# A nanobody against a YwqK family antitoxin

A phenylalanine sits in a loop of the target, beside strands that carry a mix of aromatic, aliphatic and charged side chains. The target is a YwqK family antitoxin from Stenotrophomonas, possibly a single domain of it, and the binder is a nanobody. Every structure and outcome here is computed, with nothing measured.

Target sequence: MKNSSLKVVENHFPSGKLESRGTQVDGQWIGIFQRWHESGALFGESEYIDGQLNGMIREWSEDGLLLLSAAVKDGEFHGPYKSWWDSGLLKEEGTFQAGKRIGRYTWYKVDGSVWRSSDIVRD

Starting nanobody: QVQLVESGGGLVQAGGSLRLSCAASGRTFSDFVMGWFRQAPGKEREIVGAIGRTSPVTYYADSVRGRVTISRDYAQNTVYLQMNSLKPEDTAVYYCAAPEEGKLTITIDPSEYDYWGQGTQVTVSS

Here is the predicted structure of the unmutated complex.
């Protein structure tokens, strides 16, 4: 490969605080892309390989509580998926395949009790 | 369970500007890839541009590049299409569209978008 252009790309809120940061090679995202709440707390991280979401996506509340942890492959949710209410209680838990929920999948109410649990077969 | 409603269309003279809005219900826009499409009389529906879910990634078709901007307002759960330097060739019905929740990559293929608005007419007179 001849000379590859590696570039850190940042965006800022109108306040001047860092809003997002990632790395591109030849215009394609690679590695971890990060976003922040305007407060400066981390909002999210997304992994990229060759310009595509691959690996994990994680998102946090302004107070640092994990709200989403999901596996991604080729730009789609694919693998384990968990999300939480801002109380810290589970909101959803299960698996995605090629962007669709599959297998045992559970939705929870805000109080932590099960709203629905299903064994999802591909539609 | 997701409904999209476009607004802001109308009649405008060539060289003018127009801002279209796409309001969503049923889930927040933090979960959406969102695309803007248009369809002129006698033509196939074509992409205008799109905006990604997890990063400030946008795409614009060559026919509108430099003249349009897509943006989000998370507080109002709305996505905008700002169109400037409008030409008679931009006359079309404009649609916003979104794929299923688990699809995270921008695509230009209309068949990859699952939810569609009813459209808003934009007419550019010379």
């Amino acid at each position: 490969m001849k000379n590859s252009s590696l570039k850190v790309v940042e965006n800022h809120f109108p306040s001047g605080k860092l809003e997002s940061r990632g790395t591109q090679v030849d215009g394609q995202w690679i590695g971890i892309f990060q976003r922040w709440h305007e407060s400066g707390a981390l909002f999210g991280e997304s992994e990229y390989i060759d310009g595509q979401l691959n690996g994990m996506i994680r998102e946090w509340s302004e107070d640092g509580l994990l709200l989403l942890s999901a596996a991604v492959k080729d730009g789609e949710f694919h693998g384990p998926y968990k999300s939480w209410w801002d109380s810290g209680l589970l909101k959803e838990e299960g698996t995605f395949q090629a962007g669709k929920r599959i297998g045992r999948y559970t939705w929870y109410k805000v109080d932590g009790s099960v709203w629905r649990s299903s064994d999802i077969v591909r539609d | 369970q997701v409904q999209l409603v476009e607004s802001g269309g109308g009649l405008v003279q060539a060289g003018g500007s127009l801002r279209l809005s796409c309001a969503a219900s049923g889930r927040t826009f933090s979960d959406f890839v969102m695309g803007w499409f248009r369809q002129a009389p006698g033509k196939e529906r074509e992409i205008v541009g799109a905006i990604g879910r997890t990063s400030p990634v946008t795409y614009y078709a060559d026919s509108v590049r430099g003249r349009v901007t897509i943006s989000r307002d998370y507080a109002q759960n709305t996505v905008y299409l700002q169109m400037n330097s409008l030409k008679p060739e931009d006359t079309a019905v404009y649609y916003c569209a979104a794929p299923e929740e688990g699809k995270l990559t921008i695509t230009i293929d209309p068949s990859e978008y699952d939810y569609w608005g009813q459209g808003t007419q934009v007419t550019v007179s010379s």

That phenylalanine is the target's Phe77. Numbering runs sequentially along each chain, without an antibody scheme. Substitutions are always in the binder, and each variant is built on and compared with the running best.

## CDR3 along the Phe77 loop

What does G102S do in CDR3?

Result: The variant ranks worse and is set aside. The binder's Gly102 makes a backbone-to-backbone hydrogen bond with the target's Phe77. With serine, the complex cannot be modelled reliably, so contacts cannot explain the loss. Serine may be less suited to the backbone shape needed here.

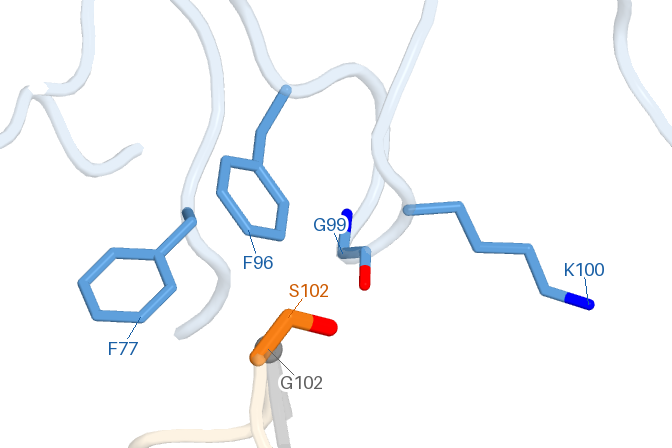
G102S laid onto the earlier pose near the target's Phe77 and Phe96, with the old side chain gray, the new one orange and target residues blue. The close-ups each come from a single predicted structure, whose polar contacts are dashed; the text follows the consensus of the predictions, so the two can differ.

How does T105K fare further along CDR3?

Result: It is predicted to bind more tightly and becomes the running best. Thr105 makes two hydrogen bonds to the backbone of the target's Gly75. Lysine keeps the backbone-to-backbone one, rests against Gly75 and hydrogen-bonds to the target's Gln52. Its long, polar-tipped side chain probably helps by reaching further.

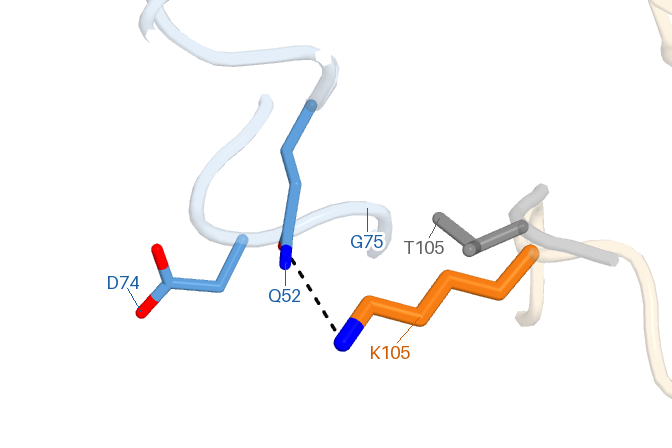
T105K beside the target's Gln52, Asp74 and Gly75.

What happens next door with L104Y?

Result: A large predicted loss follows, and leucine stays. Leu104 nestles among the target's Leu53, Gly75, Glu76 and Phe77, with a backbone hydrogen bond to Gly75. The tyrosine variant has no dependable placement. A larger, rigid ring with a polar tip plausibly fits this snug spot poorly.

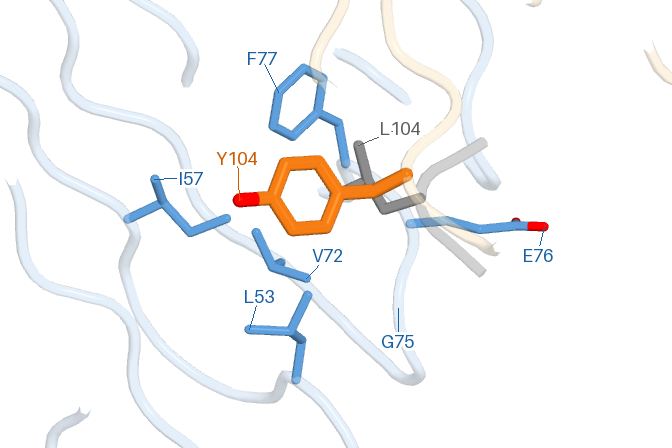
L104Y among the target's Leu53, Val72, Gly75, Glu76 and Phe77.

## CDR2 on the strands, with CDR3 alongside

What is the effect of T54I in CDR2?

Result: The design ranks better, and isoleucine is carried forward. In the running best, Thr54 leans on the target's Glu59. Isoleucine lies across the target's Gly44, Glu45 and Ile57, while the binder's Ser55 gains a backbone hydrogen bond with the target's Arg35. Gly44 has no side chain, which likely leaves room for a larger hydrophobic group.

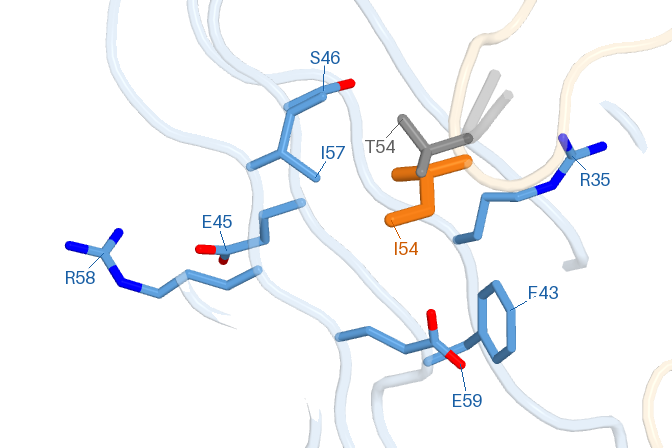
T54I near the target's Arg35, Glu45, Ile57 and Glu59.

How does S55T/G102P, spanning CDR2 and CDR3, compare?

Result: The pair gives a predicted gain, and both substitutions are kept. Thr55 retains serine's backbone bond with the target's Arg35 and adds contact with its Leu53. Pro102 trades glycine's backbone bond for packing against the target's Phe77, Tyr81, Phe96 and Arg101, surroundings that suit a nonpolar ring.

The binder also shifts. Its Ile54 reaches the target's Glu59 and its Lys105 forms a salt bridge with Glu76, while its Leu104 and Arg27 leave the target's Gly75 and Trp115, respectively. This variant alone cannot divide the credit between the substitutions.

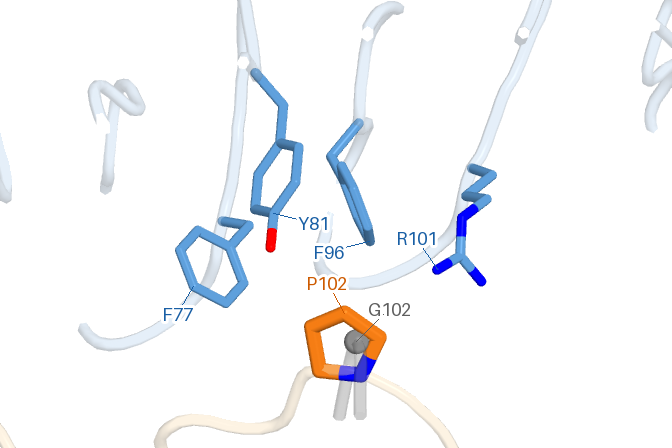
G102P with the target's Phe77, Tyr81, Phe96 and Arg101, the old binder laid onto the new pose.

What comes of P56I in CDR2?

Result: Binding is predicted to be far weaker, so proline remains. Pro56 sits against the target's Trp29, Phe33 and Tyr48, whereas isoleucine only grazes Phe33. The binder's Ile54 also leaves the target's Gly44, although Leu104 picks up Ile57 and Gly75. Proline's compact ring and constrained backbone appear to matter more than hydrophobicity alone.

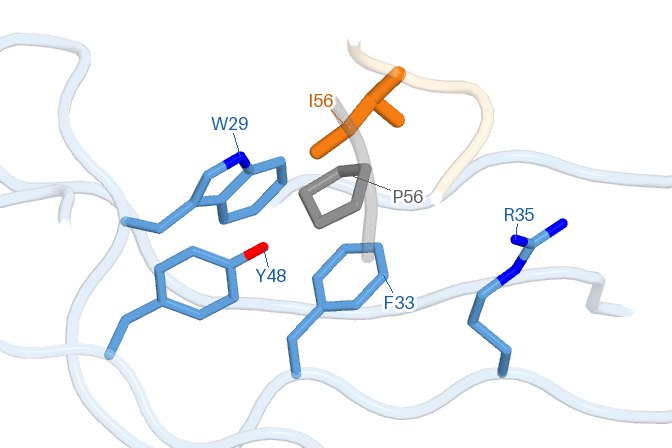
P56I beside the target's Trp29, Phe33 and Tyr48.

## Around Leu53 and Phe77

What does L104D do in CDR3?

Result: This variant ranks far worse and is dropped. Leu104 now touches the target's Leu53, Glu76 and Phe77, and aspartate yields no trustworthy arrangement. A negative charge among nonpolar groups, close to a glutamate, is probably costly. Together with the tyrosine result, this suggests a preference for a medium-sized aliphatic side chain.

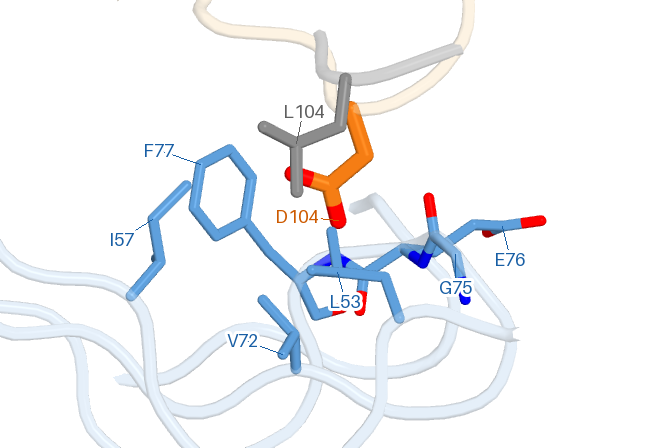
L104D laid onto the earlier pose near the target's Leu53, Glu76 and Phe77.

What if T55S returns serine to CDR2?

Result: The predicted loss is large, and threonine is retained. Serine hydrogen-bonds to the target's Tyr48 but gives up threonine's contacts with Arg35 and Leu53. New packing by the binder's Tyr74 on Arg35 and Leu104 on Gly75 does not compensate. This single reversal shows that Thr55 matters here, perhaps because its methyl group seats the loop against Leu53.

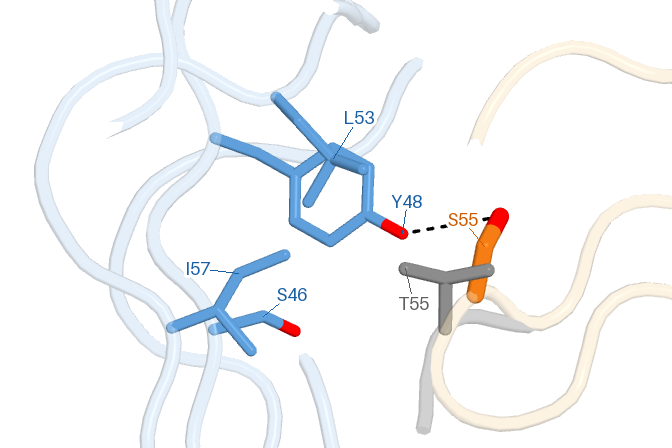
T55S near the target's Ser46, Tyr48, Leu53 and Ile57.

How does P102S perform in CDR3?

Result: It is predicted to bind more weakly and is not adopted. Of proline's four target partners, serine still touches Phe96 and hydrogen-bonds to Arg101, but loses Phe77 and Tyr81. A small polar group seems a poor exchange for a ring lying against aromatics.

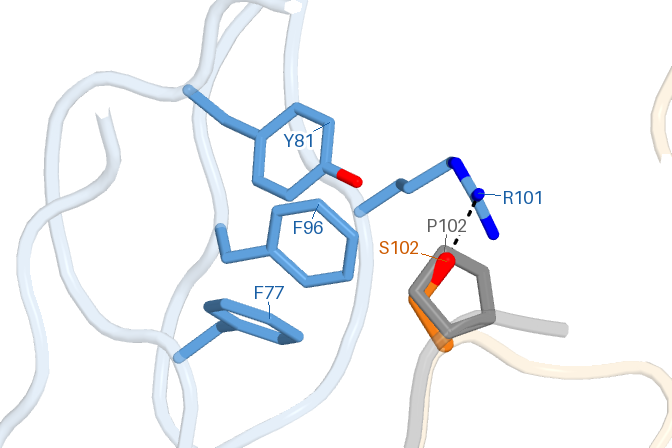
P102S with the target's Phe77, Tyr81, Phe96 and Arg101.

## The CDR1 flank and its neighbours

What follows from F29E/I54R, in CDR1 and CDR2?

Result: The pair ranks far worse, and neither is kept. The binder's Phe29 only brushes the target's Lys91, and glutamate brings a like charge near the target's Glu92. Arg54 touches the target's Phe43 in place of isoleucine's contacts with Arg35, Gly44, Ile57 and Glu59. The binder moves, and its Arg53, Thr55 and Pro56 lose Phe43, Leu53 and Tyr48, respectively. Charge repulsion, disrupted CDR2 packing or both could be responsible.

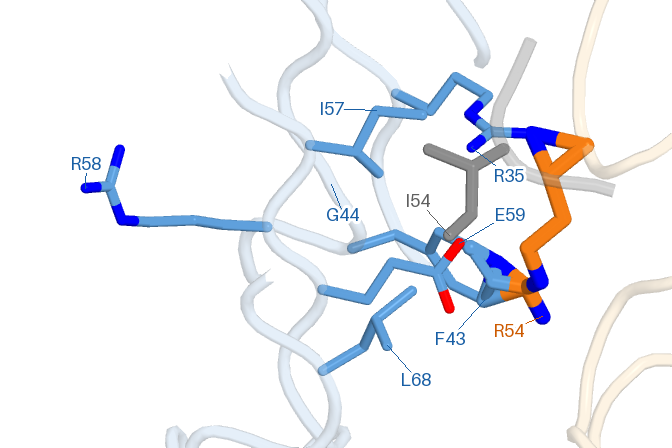
I54R near the target's Arg35, Phe43, Gly44, Ile57 and Glu59.

How does F29S/F32L fare within CDR1?

Result: Tighter binding is predicted, making this the running best. Ser29 skims the target's Tyr81 and Lys91, and Leu32 touches the target's Leu68 and Phe77 just as phenylalanine does. The binder's framework residue Tyr74 gains packing against the target's Arg35. These small differences do not clearly explain the gain or assign it to either substitution.

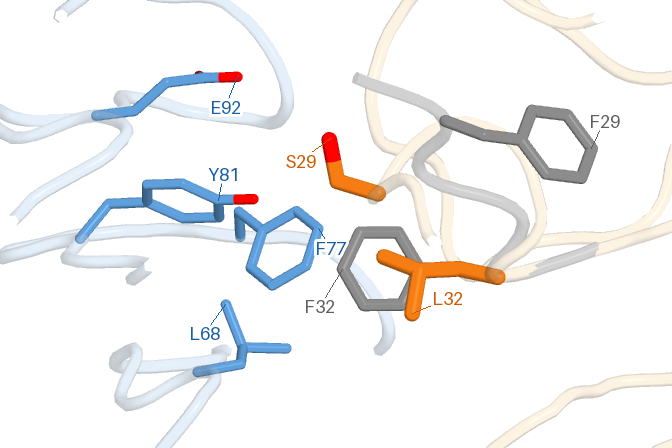
F29S/F32L near the target's Leu68, Phe77, Tyr81 and Glu92.

What about D31I/T107S, in CDR1 and CDR3?

Result: The ranking is essentially unchanged, and the running best stands. Neither position has a lasting target contact before or after, which probably explains the indifference. Elsewhere, the binder's Tyr74 loses a hydrogen bond to the target's Arg35, and the binder's Arg72 comes near that same positive charge.

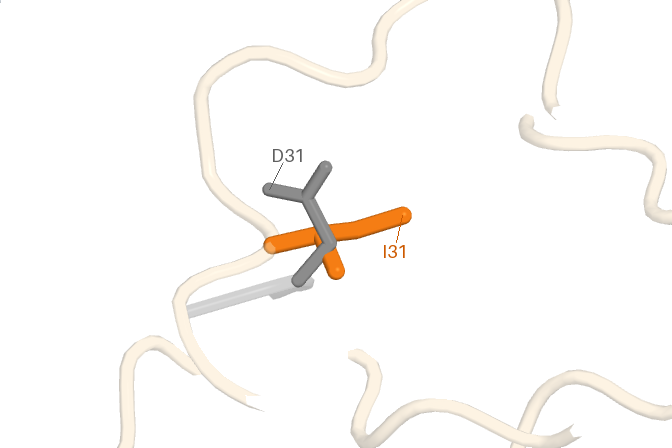
D31I, with no target residue close enough to be drawn.

What does L32F/V33I do in CDR1?

Result: Predicted binding is about the same, so the pair is left out. Phe32 meets the target's Leu68 and Phe77 as leucine does, and binder position 33 makes no consistent contact either way. The binder's Pro102 loses the target's Tyr81. Position 32 appears to accept either hydrophobic residue, hinting that F29S contributes more to the earlier gain, though V33I clouds the comparison.

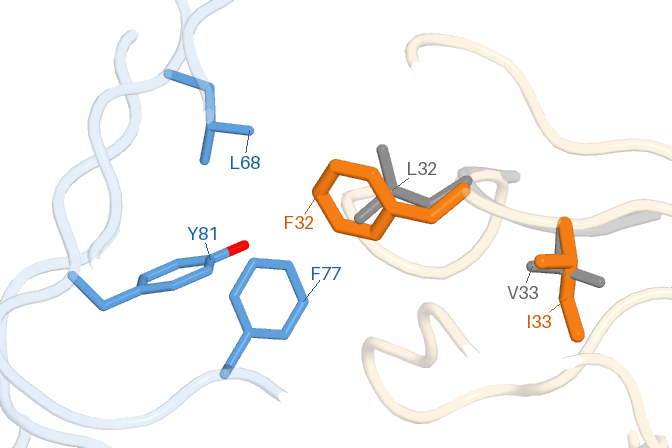
L32F/V33I near the target's Leu68, Phe77 and Tyr81.

## The aromatic patches

How does P102M compare in CDR3?

Result: Methionine ranks worse, and proline stays. It keeps proline's contacts with the target's Phe77 and Tyr81 and adds Phe96, so lost partners do not explain the outcome. Proline may help by holding the loop in shape, which a flexible side chain cannot do.

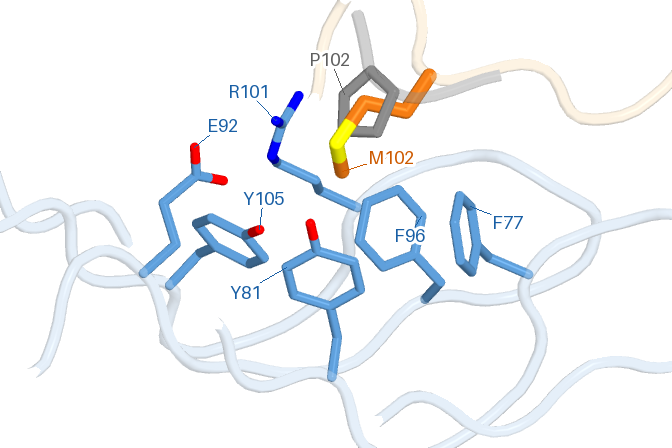
P102M beside the target's Phe77, Tyr81, Phe96 and Arg101.

What happens in CDR2 with T55P?

Result: The variant is predicted to bind far more weakly and is discarded. Proline meets the target's Trp29 and Phe33 instead of Arg35 and Leu53. As the binder shifts, its Ile54 loses Arg35, Gly44 and Ile57. CDR1 finds new target partners, with Thr28 on Trp85, Ser30 on Leu67 and Asp31 salt-bridged to Lys91. Proline lacks a backbone NH and restricts the chain, which may undo the bonding with Arg35.

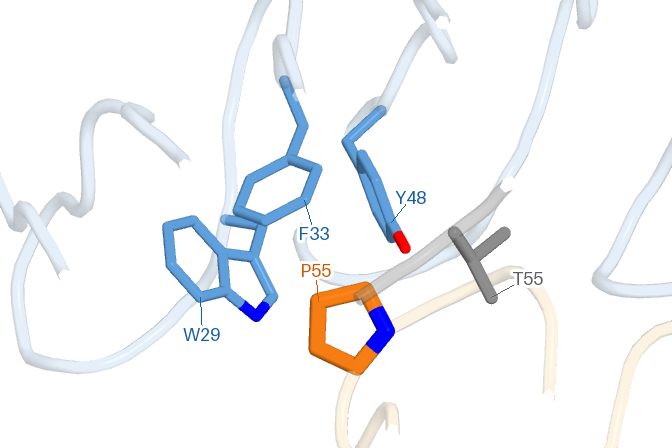
T55P with the target's Trp29, Phe33 and Tyr48, the old binder laid onto the new pose.

## The whole interface

The overall best design carries F29S/F32L/T54I/S55T/G102P/T105K. It ranks far better than the start, and its interface is modelled with confidence.

Final nanobody: QVQLVESGGGLVQAGGSLRLSCAASGRTSSDLVMGWFRQAPGKEREIVGAIGRITPVTYYADSVRGRVTISRDYAQNTVYLQMNSLKPEDTAVYYCAAPEEPKLKITIDPSEYDYWGQGTQVTVSS

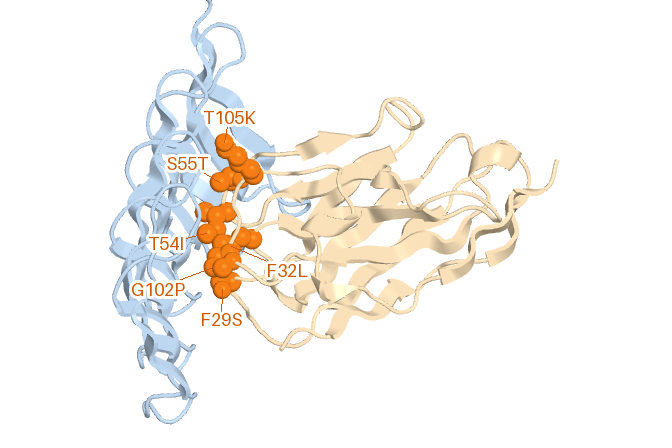
The final complex, with the target pale blue, the binder pale orange and side chains that differ from the start as orange spheres.

What does this target want from a binder?

In CDR2, the predictions favor isoleucine at 54 over the target's Gly44 and Ile57, threonine at 55 against Leu53, and proline at 56 against Trp29, Phe33 and Tyr48. Binder residues 53 to 55 all make backbone hydrogen bonds with the target's Arg35, which the binder's Tyr74 also contacts.

In CDR3, they favor proline at 102 against the target's Phe77 and Tyr81, leucine at 104 between Leu53 and Phe77, and lysine at 105 beside Glu76. Salt bridges from the binder's Arg53 to Glu59 and its Glu101 to Arg101 persist, though neither binder position is varied. CDR1 does well with serine at 29 and either leucine or phenylalanine at 32.

The predictions argue against serine or proline at 55, isoleucine at 56, serine or methionine at 102, tyrosine or aspartate at 104, and glutamate at 29 combined with arginine at 54.